Substitutions in a nanobody against a DUF306 protein

The target is a bacterial DUF306 domain-containing protein.

Target sequence: MKKLLAFGAASVAIFSGCSVANLSVDDLQNKEFTISSYETNGKTFESNTIKTSISFDNKDKRVFGVSGCNRFFGNYKDQGDSIKIEDNLASTKMLCDQESMKFEDNFLRYFNGDFQITSDDNGIILENKKMKVYLK

Starting nanobody, numbered sequentially rather than by an antibody scheme: EVQLVESGGGVVQPGRSLRLSCAASGFKLKDDDMHWVRQAPGKGLEWIGNIDKGKPPPYNPSLKSLVTISRDDSTNTLYLQMNSLRAEDTAIYYCARFGTFSPWFPNPYWGKGTLVTVSS

Nothing here has been measured: all structures and effects on binding are computed predictions.

Problem 1. Would His35Ser in CDR1 and Asn107Ile in CDR3 leave the nanobody binding any differently from the starting design, the initial reference?

Solution. Yes, it is predicted to bind far more weakly, so the reference stands. His35 grazes target Arg71 and Thr92, while Asn107 rests against target Phe64. The variant cannot be placed reliably on the target, and neither substitution can be singled out.

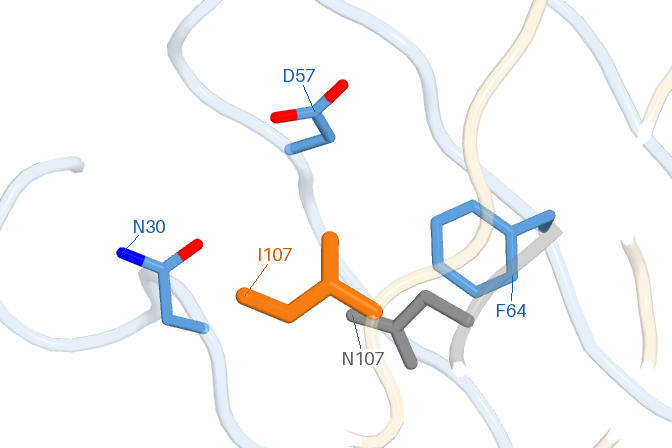
Asn107Ile, with the old side chain gray, the new one orange, and target Asn30, Asp57 and Phe64 blue. The close-ups each come from a single predicted structure, whose polar contacts are dashed; the discussion ignores those that don't recur across predictions.

Problem 2. Are Phe105Pro and Pro108Met, both in CDR3, harmful or helpful to the complex?

Solution. Helpful, by prediction, and both are kept. Position 105 makes no lasting contact either way. Pro108 touches only target Phe64, whereas the longer, flexible Met108 also reaches target Phe73. Covering both rings may outweigh two losses: binder Leu45 leaves target Arg62, and binder Gly99 loses its backbone hydrogen bond to target Arg71.

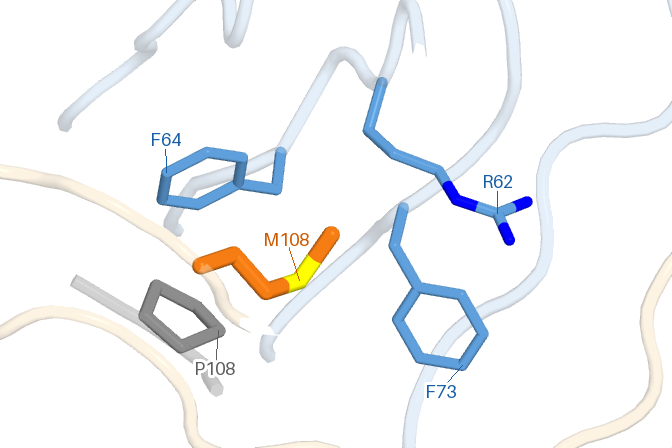
Pro108Met with target Arg62, Phe64 and Phe73.

Problem 3. Would you expect Asp33Glu in CDR1, with Phe98Trp and Pro106Ile in CDR3, to destabilise the complex?

Solution. No, it is likely stabilised, and this becomes the reference. Glu33 keeps the salt bridge to target Arg71 and adds packing against it. Trp98 also touches that arginine, while exchanging target Phe73 for Phe64 and Gly65. Ile106 retains target Glu32 and adds Phe64. Any of the three could contribute through fuller packing.

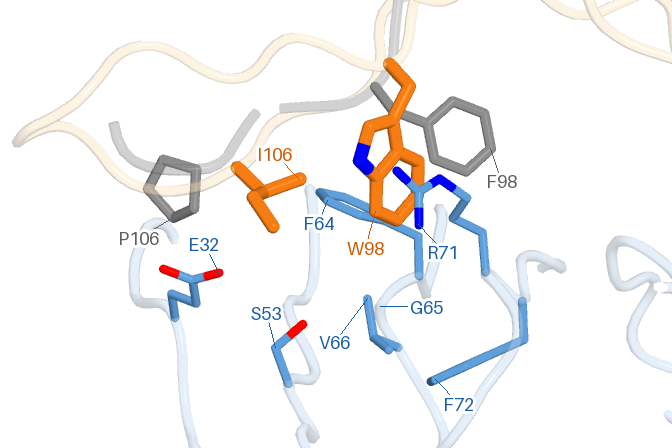
Phe98Trp and Pro106Ile with target Glu32, Phe64, Gly65 and Arg71.

Problem 4. What is the expected binding outcome of Glu33Trp with Asn50His in CDR2?

Solution. Probably much diminished binding; neither is kept. Tryptophan cannot replace the salt bridge to target Arg71, and histidine adds bulk where Asn50 only brushes target Thr92. Either could matter, but no dependable structure emerges.

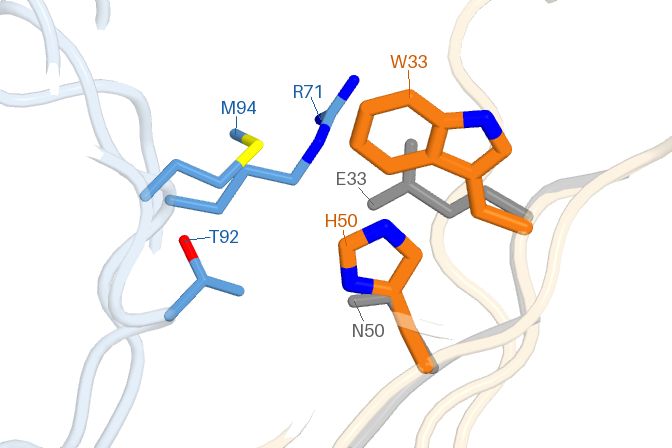
Glu33Trp and Asn50His with target Arg71, Thr92 and Met94.

Problem 5. Say we engineer Glu33Asp and Asn50Thr into the binder. Gain, loss, or no real change in binding?

Solution. A large predicted loss, with no trustworthy binding geometry, so the reference stays. Aspartate pairs with target Arg71 in the starting design, which casts suspicion on the branched Thr50. However, the shorter acid might also fit less well now that Trp98 is present.

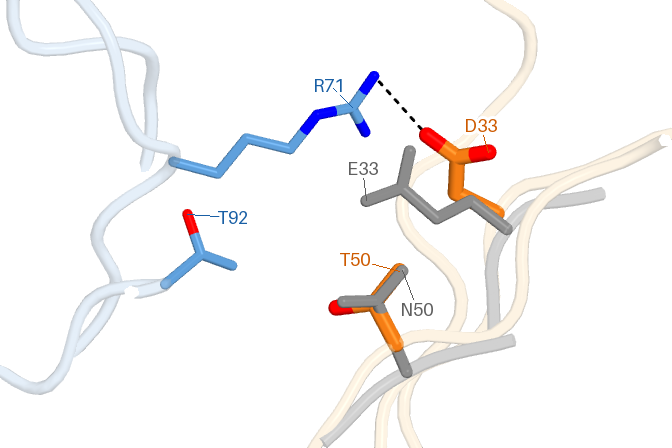
Glu33Asp and Asn50Thr with target Arg71 and Thr92.

Problem 6. Would Glu33Arg and Ile106Thr help or hurt the interaction?

Solution. They are predicted to hurt greatly and are dropped. The modelled complex is uncertain, but Arg33 would plausibly repel target Arg71, and Thr106 offers less nonpolar surface to target Phe64.

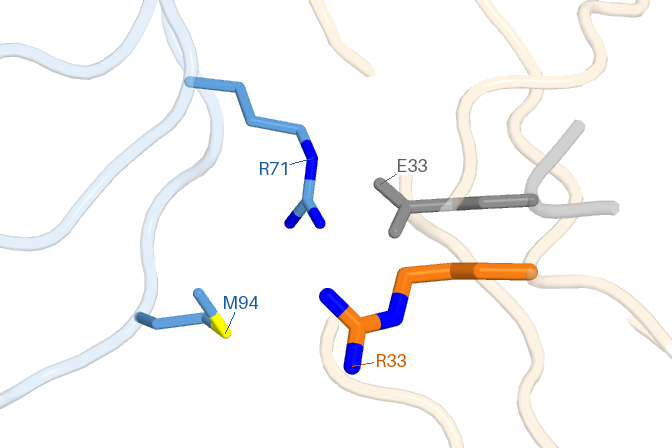
Glu33Arg with target Arg71 and Met94.

Problem 7. Would Ile106His and Met108Gln leave the nanobody binding any differently from the reference?

Solution. Yes, far more weakly in the prediction, so neither is retained. His106 lets go of target Glu32 and Phe64, while Gln108 keeps target Phe64 but loses Phe73. Binder Trp104 newly meets target Asn30. The more polar pair seems a poor match for the aromatic patch.

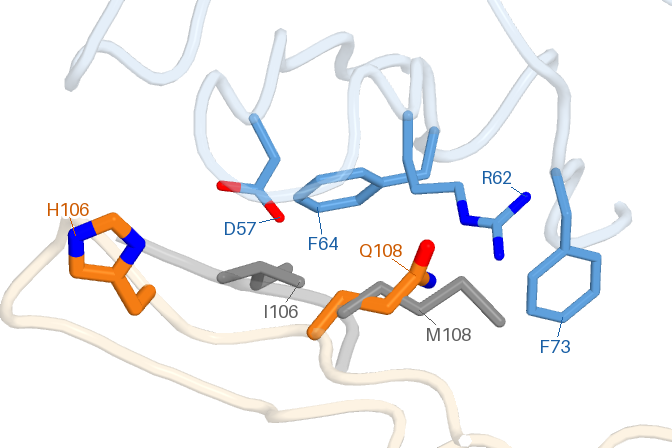
Ile106His and Met108Gln with target Phe64 and Phe73, the old binder superimposed on the new pose.

Problem 8. Are Trp98Gln, Pro105Lys and Ile106Leu harmful or helpful to the complex?

Solution. Very harmful, as modelled, and all are discarded. Gln98 holds target Arg71 but loses Phe64 and Gly65. Lys105 loses proline's faint touch on target Glu32, and Leu106 moves from target Glu32 and Phe64 to Asn30 and Asp57. Binder Gln39 and Leu45 gain contacts with target Asn75, apparently too little to offset the lost packing.

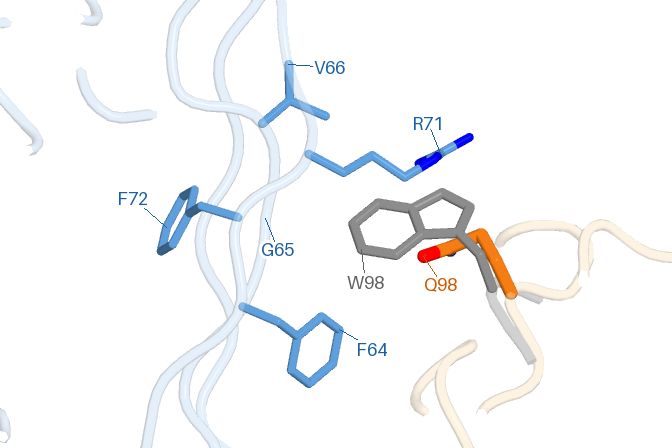
Trp98Gln with target Phe64, Gly65 and Arg71.

Problem 9. Would you expect Pro58Lys in CDR2 and Thr100Asp in CDR3 to destabilise the complex?

Solution. No, stabilisation is predicted, and both enter the reference. Neither old residue has a stable contact. Lys58 just reaches target Met94, Asp100 has no consistent partner in this model, and binder Ile106 gains a backbone hydrogen bond to target Glu32. The benefit may come indirectly, through loop shape.

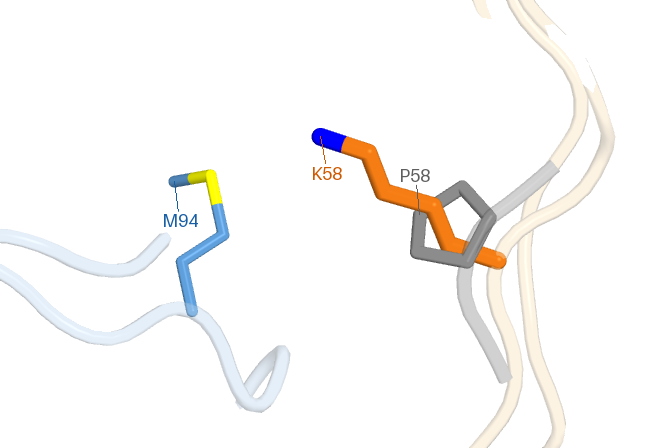
Pro58Lys with target Met94.

Problem 10. What is the expected binding outcome of Asp32Phe in the binder's CDR1 with Asn107Ser?

Solution. Improved binding is expected, and both carry forward. Binder position 32 stays off the target, and Ser107 skims target Phe64 as asparagine does. In this comparison, binder Ile106 shifts its packing from target Glu32 to Phe64. These contacts do not clearly explain the gain.

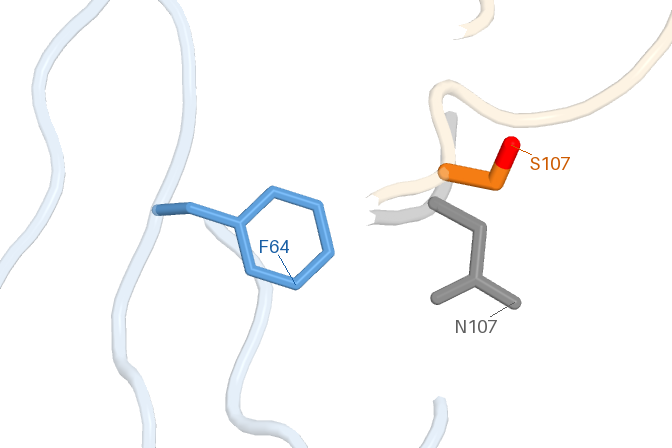
Asn107Ser with target Phe64.

Problem 11. Say we introduce Lys28Ser in CDR1 and Lys55Gly in CDR2. Gain, loss, or no real change?

Solution. No real change is predicted, and the reference stands. Neither position engages the target before or after, which probably makes these charges dispensable.

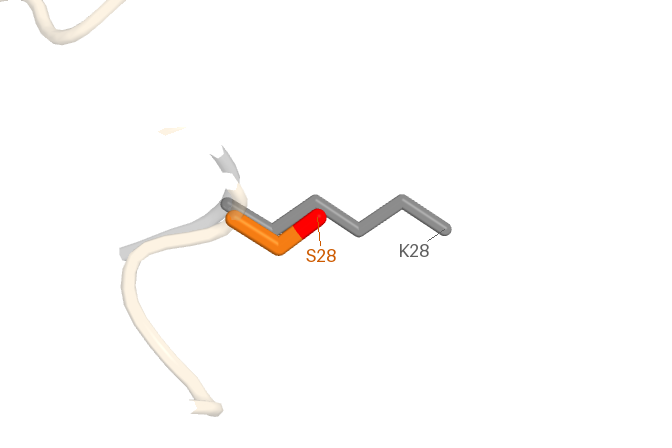
Lys28Ser, with no target residue near enough to draw.

Problem 12. Would Pro105Phe and Met108Tyr help or hurt the interaction?

Solution. Hurt, severely by prediction, so both are dropped. In the reference, Pro105 now lies against target Glu32, and Met108 spans target Phe64 and Phe73. The variant has no reliable placement. Since the starting design accommodates Phe105, the bulky, less adaptable Tyr108 is the likelier cause, though it is not tested alone.

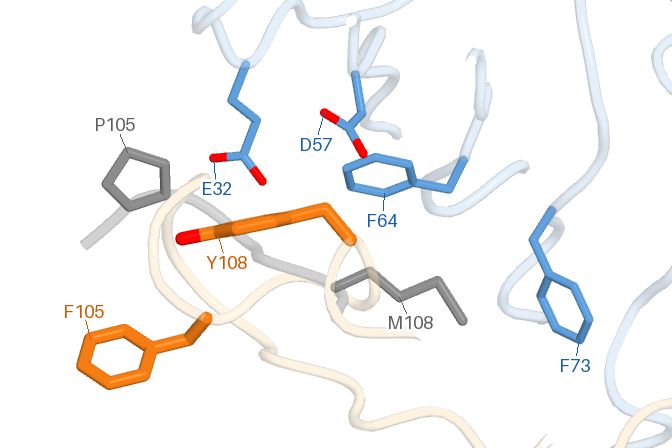
Met108Tyr and Pro105Phe with target Glu32, Phe64 and Phe73.

Problem 13. Would Lys30Ser in CDR1, with Asp100Glu and Ile106Leu, make binding differ from the reference?

Solution. Yes, computed binding is much weaker, and none is kept. Binder position 30 has no steady partner either way. Asp100 now forms a salt bridge with target Lys51, which the longer Glu100 loses, suggesting that reach matters as well as charge. Leu106 preserves isoleucine's contacts and packs against target Glu32, while binder Pro105 loses its contact there.

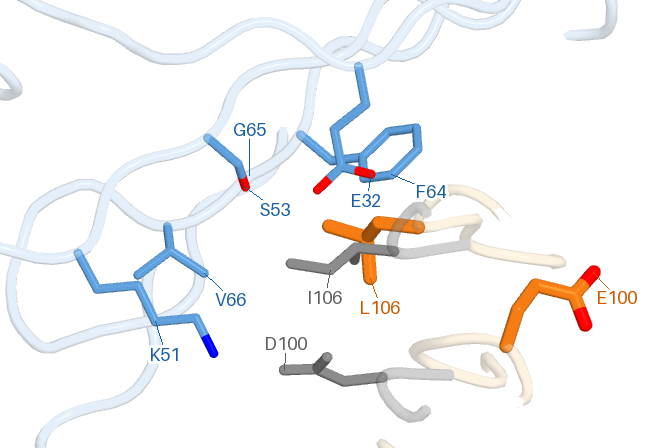
Ile106Leu and Asp100Glu with target Glu32, Lys51 and Phe64.

Problem 14. Are Lys28Thr and Phe32Ala in CDR1, with Pro56Thr in CDR2, harmful or helpful?

Solution. Neither; the prediction is roughly neutral, and the reference is unchanged. None of the old or new residues holds a target contact, so the binder's Phe32 ring appears unnecessary.

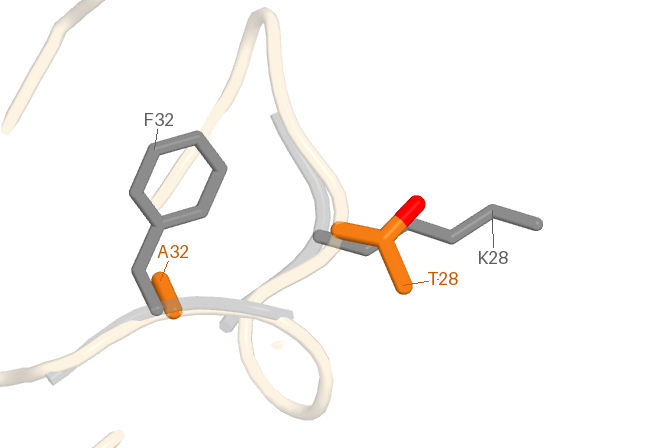
Lys28Thr and Phe32Ala, with no target residue near enough to draw.

Problem 15. Would you expect Asp100Glu, Pro103Gly and Met108Asp, all in CDR3, to destabilise the complex?

Solution. Yes, strong destabilisation is predicted, and all are rejected. Without a credible structure, the reasons are tentative. Glu100 may again miss target Lys51, Gly103 may loosen the loop although Pro103 has no regular contact, and Asp108 puts a charge where methionine covers target Phe64 and Phe73.

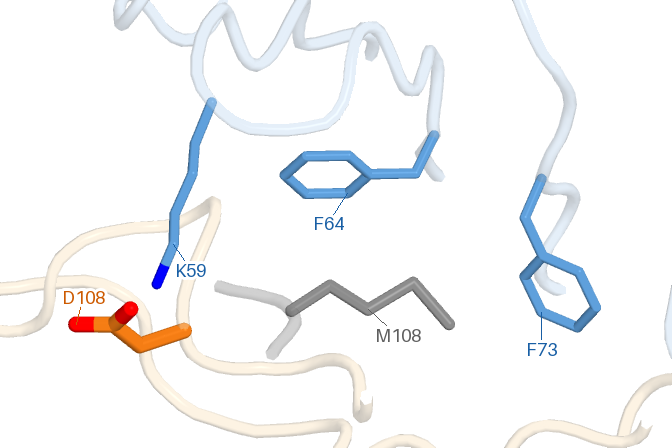
Met108Asp with target Lys59, Phe64 and Phe73, the variant superimposed on the reference pose.

Problem 16. What is the expected binding outcome of Glu33Leu with Trp98Glu?

Solution. Probably greatly diminished binding, so the reference stays. Both new residues touch target Arg71, and the salt bridge passes from position 33 to Glu98. However, tryptophan's packing against target Gly65 and Val66 disappears. So do the binder's Asp100 bridge to target Lys51 and its Pro105 contact and Ile106 hydrogen bond with target Glu32. Relocating the charge apparently cannot compensate.

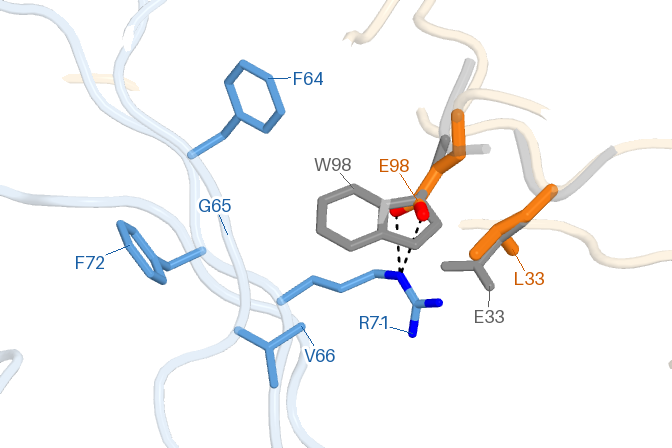
Trp98Glu and Glu33Leu with target Gly65, Val66 and Arg71.

Problem 17. Say we engineer Pro105Tyr and Ser107Tyr into the binder. Gain, loss, or no real change?

Solution. A predicted loss, and neither is kept. Tyr105 extends from target Glu32 to Asn30 and Lys31, while Tyr107 leans on target Phe64 and hydrogen-bonds to target Asp57. Yet binder Asp100 loses target Lys51, and binder Ile106 trades packing on target Phe64 for Glu32. The added rings may displace more valuable contacts.

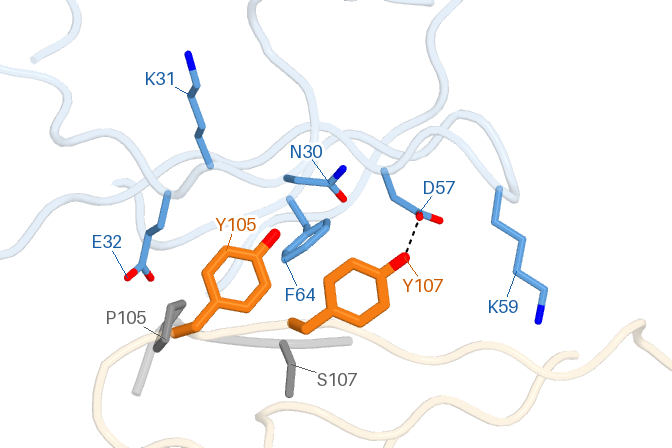
Pro105Tyr and Ser107Tyr with target Asn30, Lys31, Glu32, Asp57 and Phe64.

The best design is the reference from trial 10, predicted to be far better than the start. It carries Asp32Phe, Asp33Glu, Pro58Lys, Phe98Trp, Thr100Asp, Phe105Pro, Pro106Ile, Asn107Ser and Pro108Met.

Final sequence: EVQLVESGGGVVQPGRSLRLSCAASGFKLKDFEMHWVRQAPGKGLEWIGNIDKGKPPKYNPSLKSLVTISRDDSTNTLYLQMNSLRAEDTAIYYCARWGDFSPWPISMYWGKGTLVTVSS

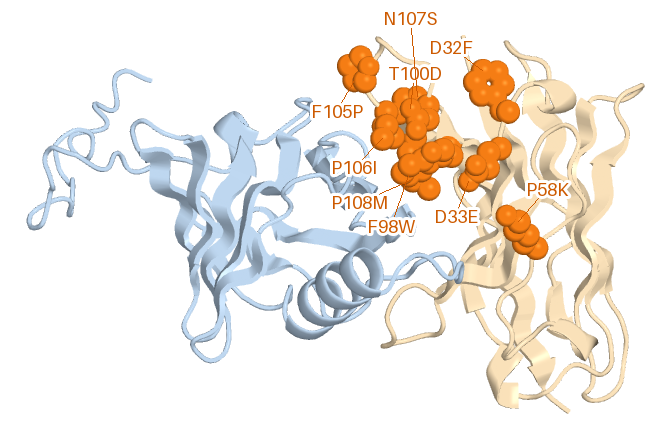
The final complex, with the target pale blue, the binder pale orange and the changed side chains as orange spheres.

The predictions favor a binder that covers target Phe64 and Phe73 with nonpolar side chains: isoleucine at 106 and flexible methionine at 108. In the confidently modelled final interface, the binder's unchanged His35 and framework Leu45, Trp47 and Trp110 also surround target Phe73. Target Arg71 appears best served by glutamate at 33 and tryptophan at 98, target Lys51 by the short aspartate at 100, and target Glu32 by proline at 105 and the backbone of 106.

The predictions disfavor removing the acid at 33, polar replacements at 98, 106 or 108, and added aromatic bulk at 105, 107 or 108. They also suggest keeping binder His35 and Asn50 and avoiding leucine at 106, whereas binder positions 28, 32, 55 and 56 seem tolerant. Because every trial combines substitutions, each single-position preference remains an inference.